The surface covered by this minibinder was a largely helical stretch of an RNase H type-1 domain-containing protein from the fungal family Physalacriaceae. It combined a hydrophobic strip of methionine, isoleucine and leucine with a border rich in arginine and lysine. All structures here were computed, as was every verdict on whether a mutation strengthened, weakened or preserved binding.

Target sequence: MLTKSDSKYVIGGLCFNLKCWENRGWIGISNSDVWKATVAALRQHNAPIFFQWVKGHSGDSGNEGADELAGRGAQLGEDEASPANVDIDHEFNVDGARLSTLTQSQAYNLLRMAAAKEERSSSQRIVAQVMAAVKEINGVEPMATRLWTSIHHKDVSRPIRGFLRKALQNTFKIGIFWERLGPQYAVRGECPHCKVPESMEHILLECNIEGQATLWKLVRELWEGKGQKWIQPSLGIALGATLIQIQNRKGDVDKAATRMYRILMTETIHLIWKIRCQRRIQRGDDDPSGWHTREEIRGLWITAMNRRLMIDRMLVDKRRYGSKALTKAVVLAMWKGTLLNEKALPEDWLDQSGVLVGIVPGCKRPRGRHRVPH

Starting binder: MKNFFDDDDDVSREDMIDLFLKIKKYYKGLGLSEEEVQKQVYETADDVLSMLFPEFEDIIEKELEELLEEVWKR

This is the structural model for those sequences.
Amino acid sequence: MLTKSDSKYVIGGLCFNLKCWENRGWIGISNSDVWKATVAALRQHNAPIFFQWVKGHSGDSGNEGADELAGRGAQLGEDEASPANVDIDHEFNVDGARLSTLTQSQAYNLLRMAAAKEERSSSQRIVAQVMAAVKEINGVEPMATRLWTSIHHKDVSRPIRGFLRKALQNTFKIGIFWERLGPQYAVRGECPHCKVPESMEHILLECNIEGQATLWKLVRELWEGKGQKWIQPSLGIALGATLIQIQNRKGDVDKAATRMYRILMTETIHLIWKIRCQRRIQRGDDDPSGWHTREEIRGLWITAMNRRLMIDRMLVDKRRYGSKALTKAVVLAMWKGTLLNEKALPEDWLDQSGVLVGIVPGCKRPRGRHRVPH
Amino acid sequence: MKNFFDDDDDVSREDMIDLFLKIKKYYKGLGLSEEEVQKQVYETADDVLSMLFPEFEDIIEKELEELLEEVWKR
């Protein structure tokens, strides 16, 4: 089995330090329980395991590698972690024969450590995409801490908060997660229709299975029907929706539109994710005739929108909910242009029966950046 | 619980029970199975509590279950 790692600390530990550490009974070695489990795991493997060092961190390759080893070594106890009597050849002549004692369990644990490092790096890349997208739309780059607090906005349901956190951390078991576990798992990381590696970007924005395209069409129709300019979703926009501010022509934040955008985007991307999960787990990959239809997807989305509308109508009661109540003017403005038979409703429709989101063929056609009156 | 429904708060426990009873009535009127009604009521009530009491996110599930236990008795 070939394992690619850009960590000289792991390669150095396994290839050069292991015998010394074992001979000393692991005295003073930081993370010795992890190292022991890793070595035991690698020793269960019946075939040679090869490690290939890849230069993933640019710069002075020798100095960068030494800095990594020195940095991690500082976690060791000074007296026991100093194998000064062992001269390690820092030229890594990694030989599969020197690693032939590695077990399948040891290889698995090393793969998990490498996967965890890649997840942190890919999370940093995703967060960077979000920050760039938000900066482009808002005109100001937010602090990174604002992203992590923003996904807990009170308008975002608790299951969606969990979804956004995992998506931003890149911790869902999709795509490359399965590939790194070995060849026998790689098929789980592939889209069953498009035959490409799954990713959050593929699932939310690119997949040809009925789902994301239908939902984005519905979102666009609703948004443009309110007279708003369509913002083509990217991964950064979709996962950063809780930071995006919708501005009026004067450049001021439009509170009603911003709240509508937040709800619309977060509910929709979570629905795309749930549809993908239900398809793969409950309906199966091997019979596309059992997958969600366009009409079923439309029904799920309308149900989600009507649920949010119902909540907003219930929570505008200032008498009951005081300072916690939603602002009536904001709720009326954010849902304006979205309601079934809206022209038949009074201006204050919050107490009317049968108020529903209206998605009909040709319901509203865009007329530039702003909706026409009534 | 002391954390949600202190006497100094704008929203009482009975205000939430009244709201959850309206949510229950809405979903029961849709012709859904009893299992689906229970699921929809739970998810909608969860959103309501999370919106009204965002500072108590960590204990929402416990409070939600206690309130709904009473709602289903009525």

The starting binder laid its first two helices across the target's Met310, Ile311, Met314 and Leu315. Around this core, its acidic side chains paired with the target's Arg158, Arg161, Arg307, Arg320 and Lys324. Each trial was built on the best design so far and compared with it.

With D47I, in trial 1, the binder was predicted to rank above the starting design. Asp47, in the binder's second helix, had formed a salt bridge with the target's Arg307, but it also lay against hydrophobic Ile311 and near the like charge of Glu267. Isoleucine kept the contacts with the target's Ser157 and Ile311 and reached Arg308. Meanwhile, target Arg307 found new partners, a hydrogen bond from the binder's Gln40 and a salt bridge from its Glu43. The likely lesson was that a salt bridge can be worth giving up when its acid sits in otherwise unfriendly surroundings. D47I was carried forward.

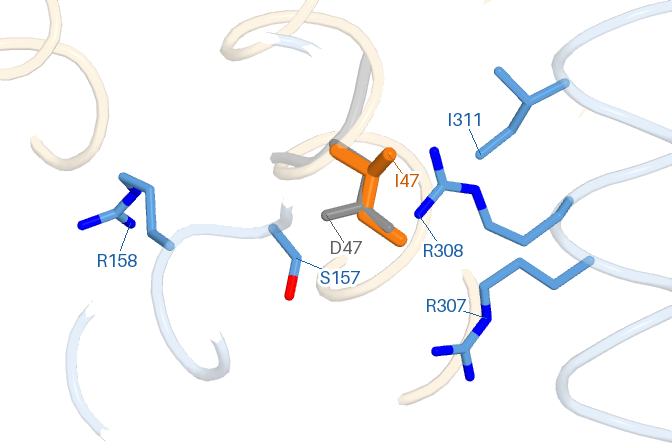
D47I beside target Ser157, Arg158, Arg307, Arg308 and Ile311, with the old side chain in gray, the new one in orange and the target's residues in blue. In every panel, a dashed line is a polar contact in that particular model; the discussion ignores those that don't recur across predictions.

In trial 2, P54W and I60E together made predicted binding weaker. In the loop after the binder's second helix, tryptophan leaned on the target's Lys154 just as proline had. In the third helix, Ile60 had rested against the target's Arg158, whereas glutamate found no lasting partner despite its complementary charge. The binder's Glu57 also lost its salt bridge with target Arg161, and its Met16 left target Tyr321. New contacts from binder Lys22 to target Met314 and from binder Ile59 to target Arg158 apparently did not compensate. Losing either the rigid proline or the nonpolar isoleucine could have been responsible, and both mutations were dropped.

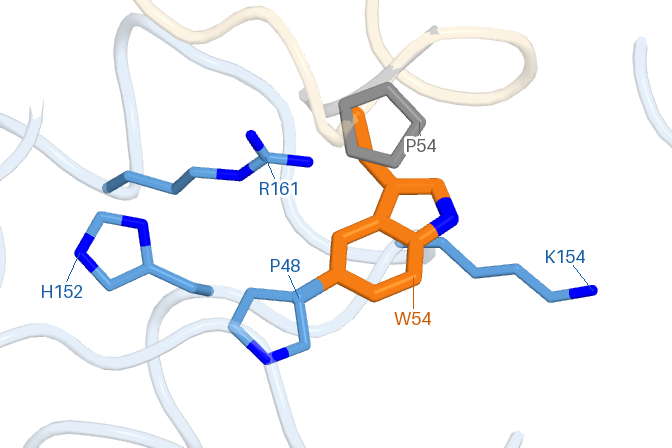
P54W near target Pro48, His152, Lys154 and Arg161, with the old binder laid onto the new pose.

Predicted binding stayed level with N3S in trial 3. Position 3 lay in the binder's N-terminal loop, where neither asparagine nor serine made lasting contact with the target, so exchanging these small polar residues had little to act on. Asn3 was retained.

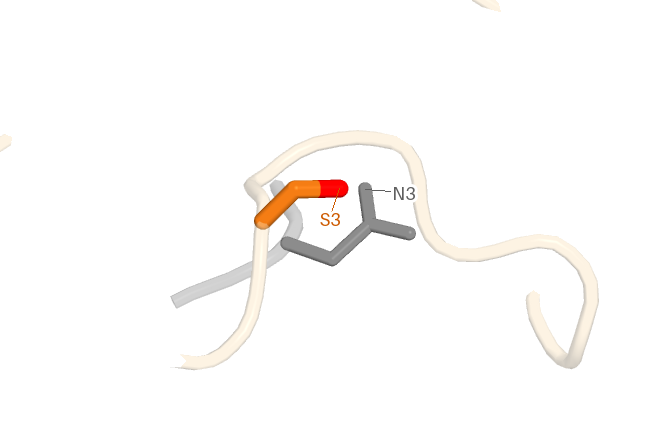
N3S, with no target residue close enough to be drawn.

Compared with the best design so far, trial 4's pair of L30I and S50A was expected to bind about equally well. Leu30, in the binder's first helix, had only grazed the target's Arg369, and isoleucine had no regular contact at all. In the second helix, serine and alanine at position 50 both just brushed the target's Lys154, Arg158 and Arg161. Neither mutation seemed to disturb anything substantial, and neither was kept.

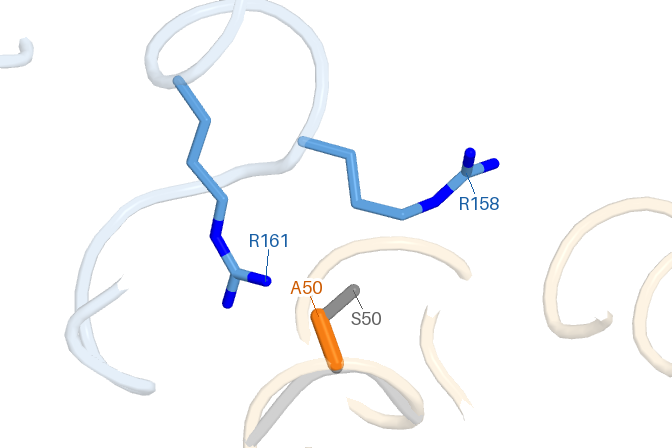
S50A beside target Arg158 and Arg161.

E55W, in trial 5, had a neutral influence on modelled binding. The binder's loop residue Glu55 had formed a salt bridge with the target's Lys324. Tryptophan gave this up and settled on nothing in its place, although the binder's Glu57 gained contact with target Arg158. Exposed salt bridges often contribute little because water competes for both charges, which may have been the case here. The mutation was set aside.

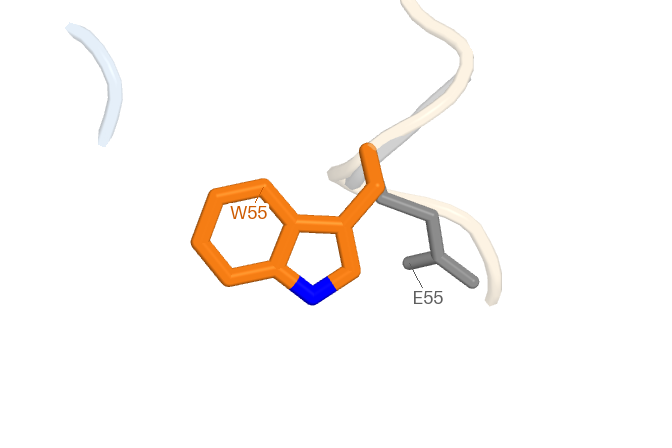
E55W, with the old binder laid onto the new pose and no target residue close enough to be drawn.

Trial 6 set E43Q against the best design so far, and the prediction came back equivalent. Glu43, in the binder's second helix, had held the target's Arg307 in a salt bridge, and glutamine held it with a hydrogen bond. A neutral polar partner therefore seemed sufficient for this arginine. Glu43 remained.

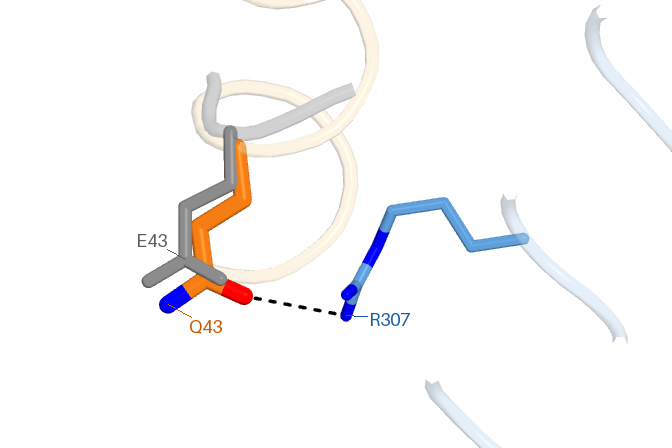
E43Q beside target Arg307.

With F4L and T44A, in trial 7, the binder likely ranked above the best design so far. Position 4, in the N-terminal loop, stayed clear of the target with either side chain. Thr44, in the binder's second helix, had hydrogen-bonded to the target's Arg307 and pressed against Arg307, Met310 and Ile311. The smaller alanine kept only the packing with Arg307 and Ile311. Elsewhere, the binder's Lys22, Glu43 and Glu57 came to rest against the target's Met314, Arg307 and Arg158, respectively, while binder Met51 lost target Ile311 and the salt bridge from binder Glu55 disappeared.

Alanine favors helices more than threonine does, and its small size may have let the helix settle more comfortably. That remained an inference, because neither mutation was tested alone. Both were carried forward alongside D47I.

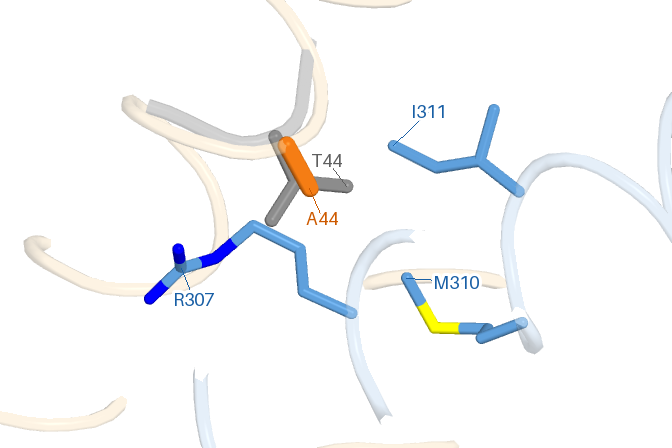
T44A among target Arg307, Met310 and Ile311.

In trial 8, D10E made no appreciable difference to predicted binding. Asp10, in the loop before the binder's first helix, had hydrogen-bonded to the target's Ser323, including its backbone. The longer glutamate preserved those bonds and also lay against the target's Gly322 and Ser323. Either acid appeared able to do the job, and Asp10 stayed.

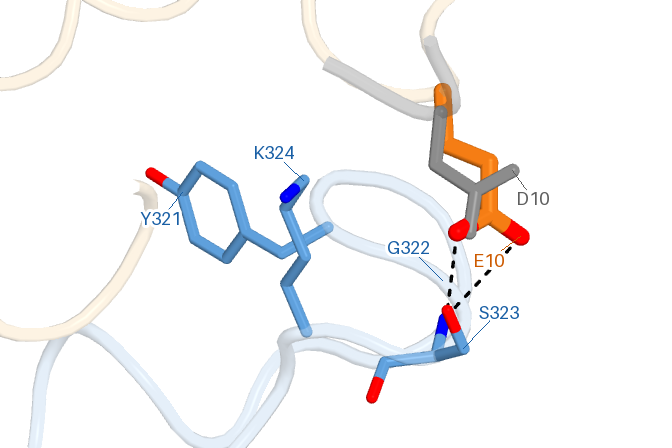
D10E beside target Tyr321, Gly322, Ser323 and Lys324.

Computed binding held steady with S50N in trial 9. Where the binder's serine had only skimmed the target, asparagine hydrogen-bonded to Arg161 and to the backbone of Lys154 and Val156. A polar group must shed water to form such bonds, so the gain and the cost may have cancelled. The mutation was not adopted.

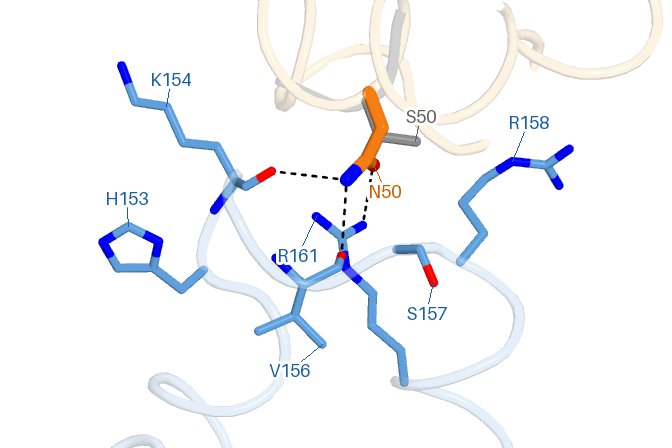
S50N among target His153, Lys154, Val156, Ser157, Arg158 and Arg161.

Versus the best design so far, S50N combined with E61D in trial 10 was predicted to bind about as well. Asn50 made the same hydrogen bonds as before and also leaned on the target's Arg158. In the binder's third helix, Glu61 had hardly reached that arginine, whereas aspartate formed a salt bridge with it. The binder's Glu57, however, lost its hydrogen bond to target His152. The added polar contacts brought no net benefit, and the pair was discarded.

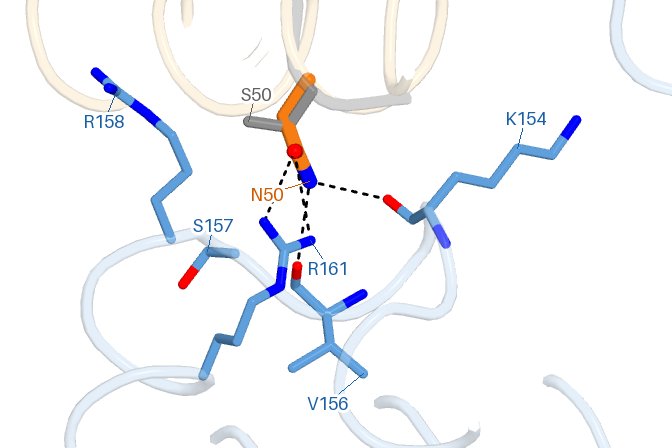
S50N beside target Lys154, Val156, Ser157, Arg158 and Arg161.

K73R, in trial 11, had a neutral effect on expected binding. It preserved a positive charge near the end of the binder's third helix, where neither residue engaged the target. Lys73 stayed in place.

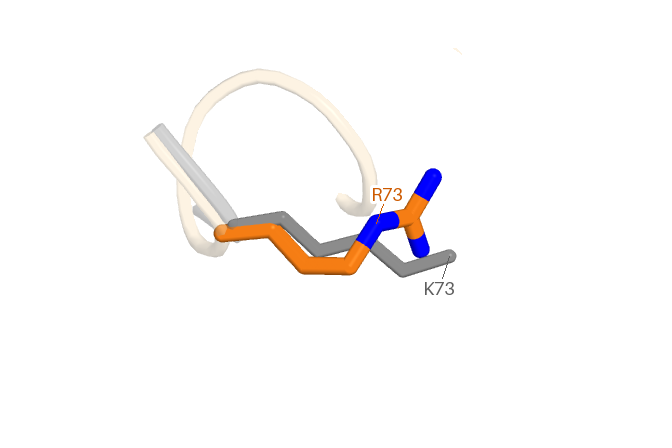
K73R, with no target residue near enough to be drawn.

Trial 12 paired D10E with L30F, and the computed result matched the best design so far. The binder's Glu10 again kept the hydrogen bonds to target Ser323 and added packing there and at Gly322. Binder Leu30, which by now skimmed the target's His370, became a phenylalanine that only grazed Leu356 and Arg369. The binder's Leu19 also lost contact with target Tyr321. Neither mutation was retained.

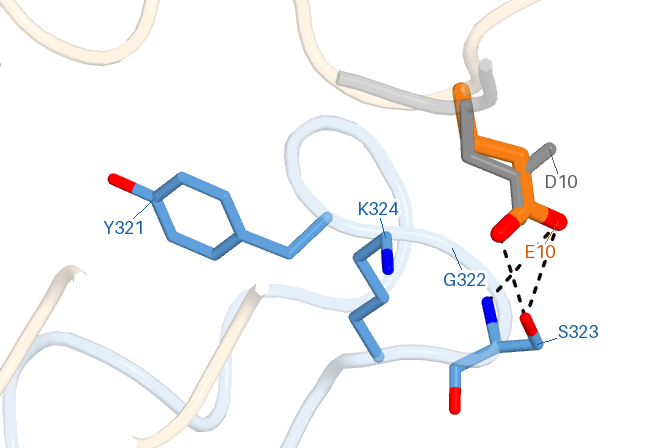
D10E next to target Tyr321, Gly322, Ser323 and Lys324.

With L30F alone, in trial 13, the binder likely ranked alongside the best design so far. The ring traded leucine's faint contact with the target's His370 for a faint one with Leu356. Position 30 was probably too peripheral for extra hydrophobic bulk to become buried, so Leu30 remained.

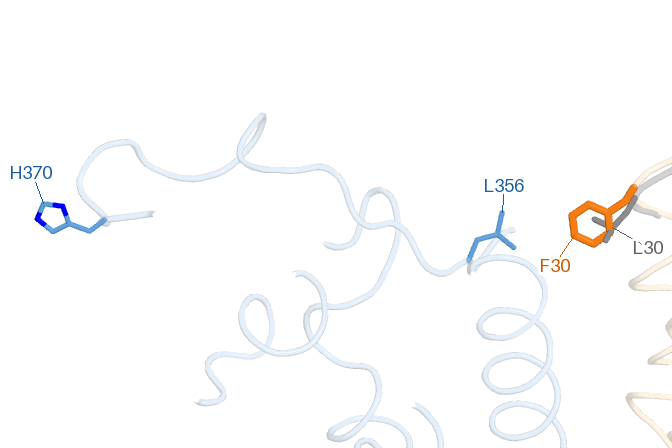
L30F near target Leu356 and His370.

In trial 14, D15A left predicted binding essentially unchanged. Asp15, in the binder's first helix, had formed a salt bridge with the target's Arg320, while alanine merely brushed Arg320 and Tyr321. The binder's Asp18 also paired with that arginine, which may have made Asp15 dispensable. The mutation was not taken forward.

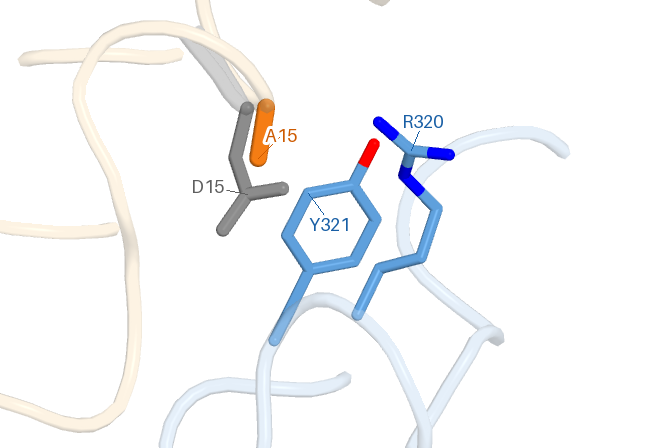
D15A beside target Arg320 and Tyr321.

Modelled binding stayed level with I59E in trial 15. Neither side chain, in the loop before the binder's third helix, had lasting contact with the target, so the new charge went unpaired. The binder's distant Leu19 lost contact with target Tyr321 at no apparent cost. Ile59 was kept.

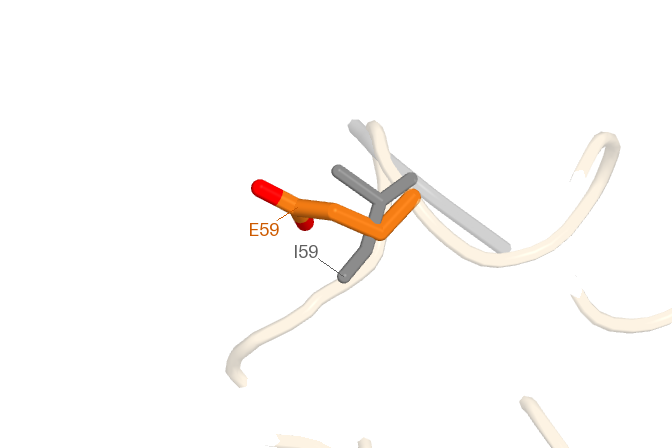
I59E, with no target residue close enough to be drawn.

The best design overall came from trial 7 and carried F4L, T44A and D47I. It was predicted to bind far better than the starting design, with a confidently modelled interface.

Final binder: MKNLFDDDDDVSREDMIDLFLKIKKYYKGLGLSEEEVQKQVYEAADIVLSMLFPEFEDIIEKELEELLEEVWKR

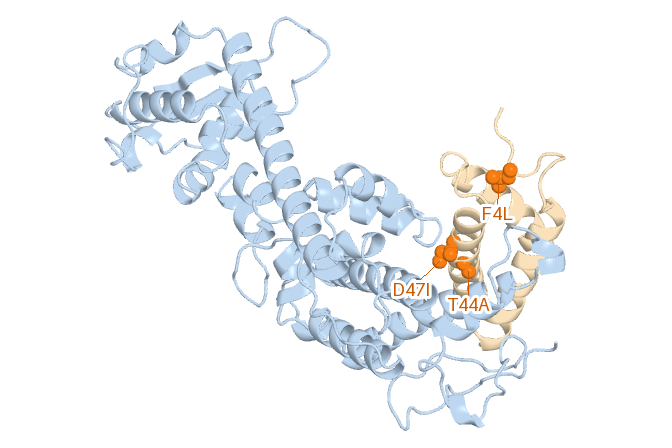
The whole final complex, with the target in pale blue, the binder in pale orange and the side chains that differ from the start as orange spheres.

For this target, the predictions favored a nonpolar center. The clearest preference was for isoleucine over aspartate at binder position 47, against the target's Arg308 and Ile311. A small alanine at binder position 44 fitted beside it, although its benefit was seen only together with F4L. The binder's Leu19, Ile23, Tyr26, Tyr27, Val48, Met51 and Leu52 covered the rest of the hydrophobic strip, but were never varied.

Around that center, the modelled interface used acidic or polar binder residues: Asp10 for target Ser323, Asp15 and Asp18 for Arg320, Gln40 and Glu43 for Arg307, Asp46 for Arg158, and Glu57 for His152 and Arg161. Those tested tolerated substitution, and extra polar contacts at binder positions 50 and 61 or extra bulk at 30 and 55 earned nothing. The predictions argued against an acid at binder position 47, near the target's Glu267, and against replacing the binder's Pro54 and Ile60 together with tryptophan and glutamate.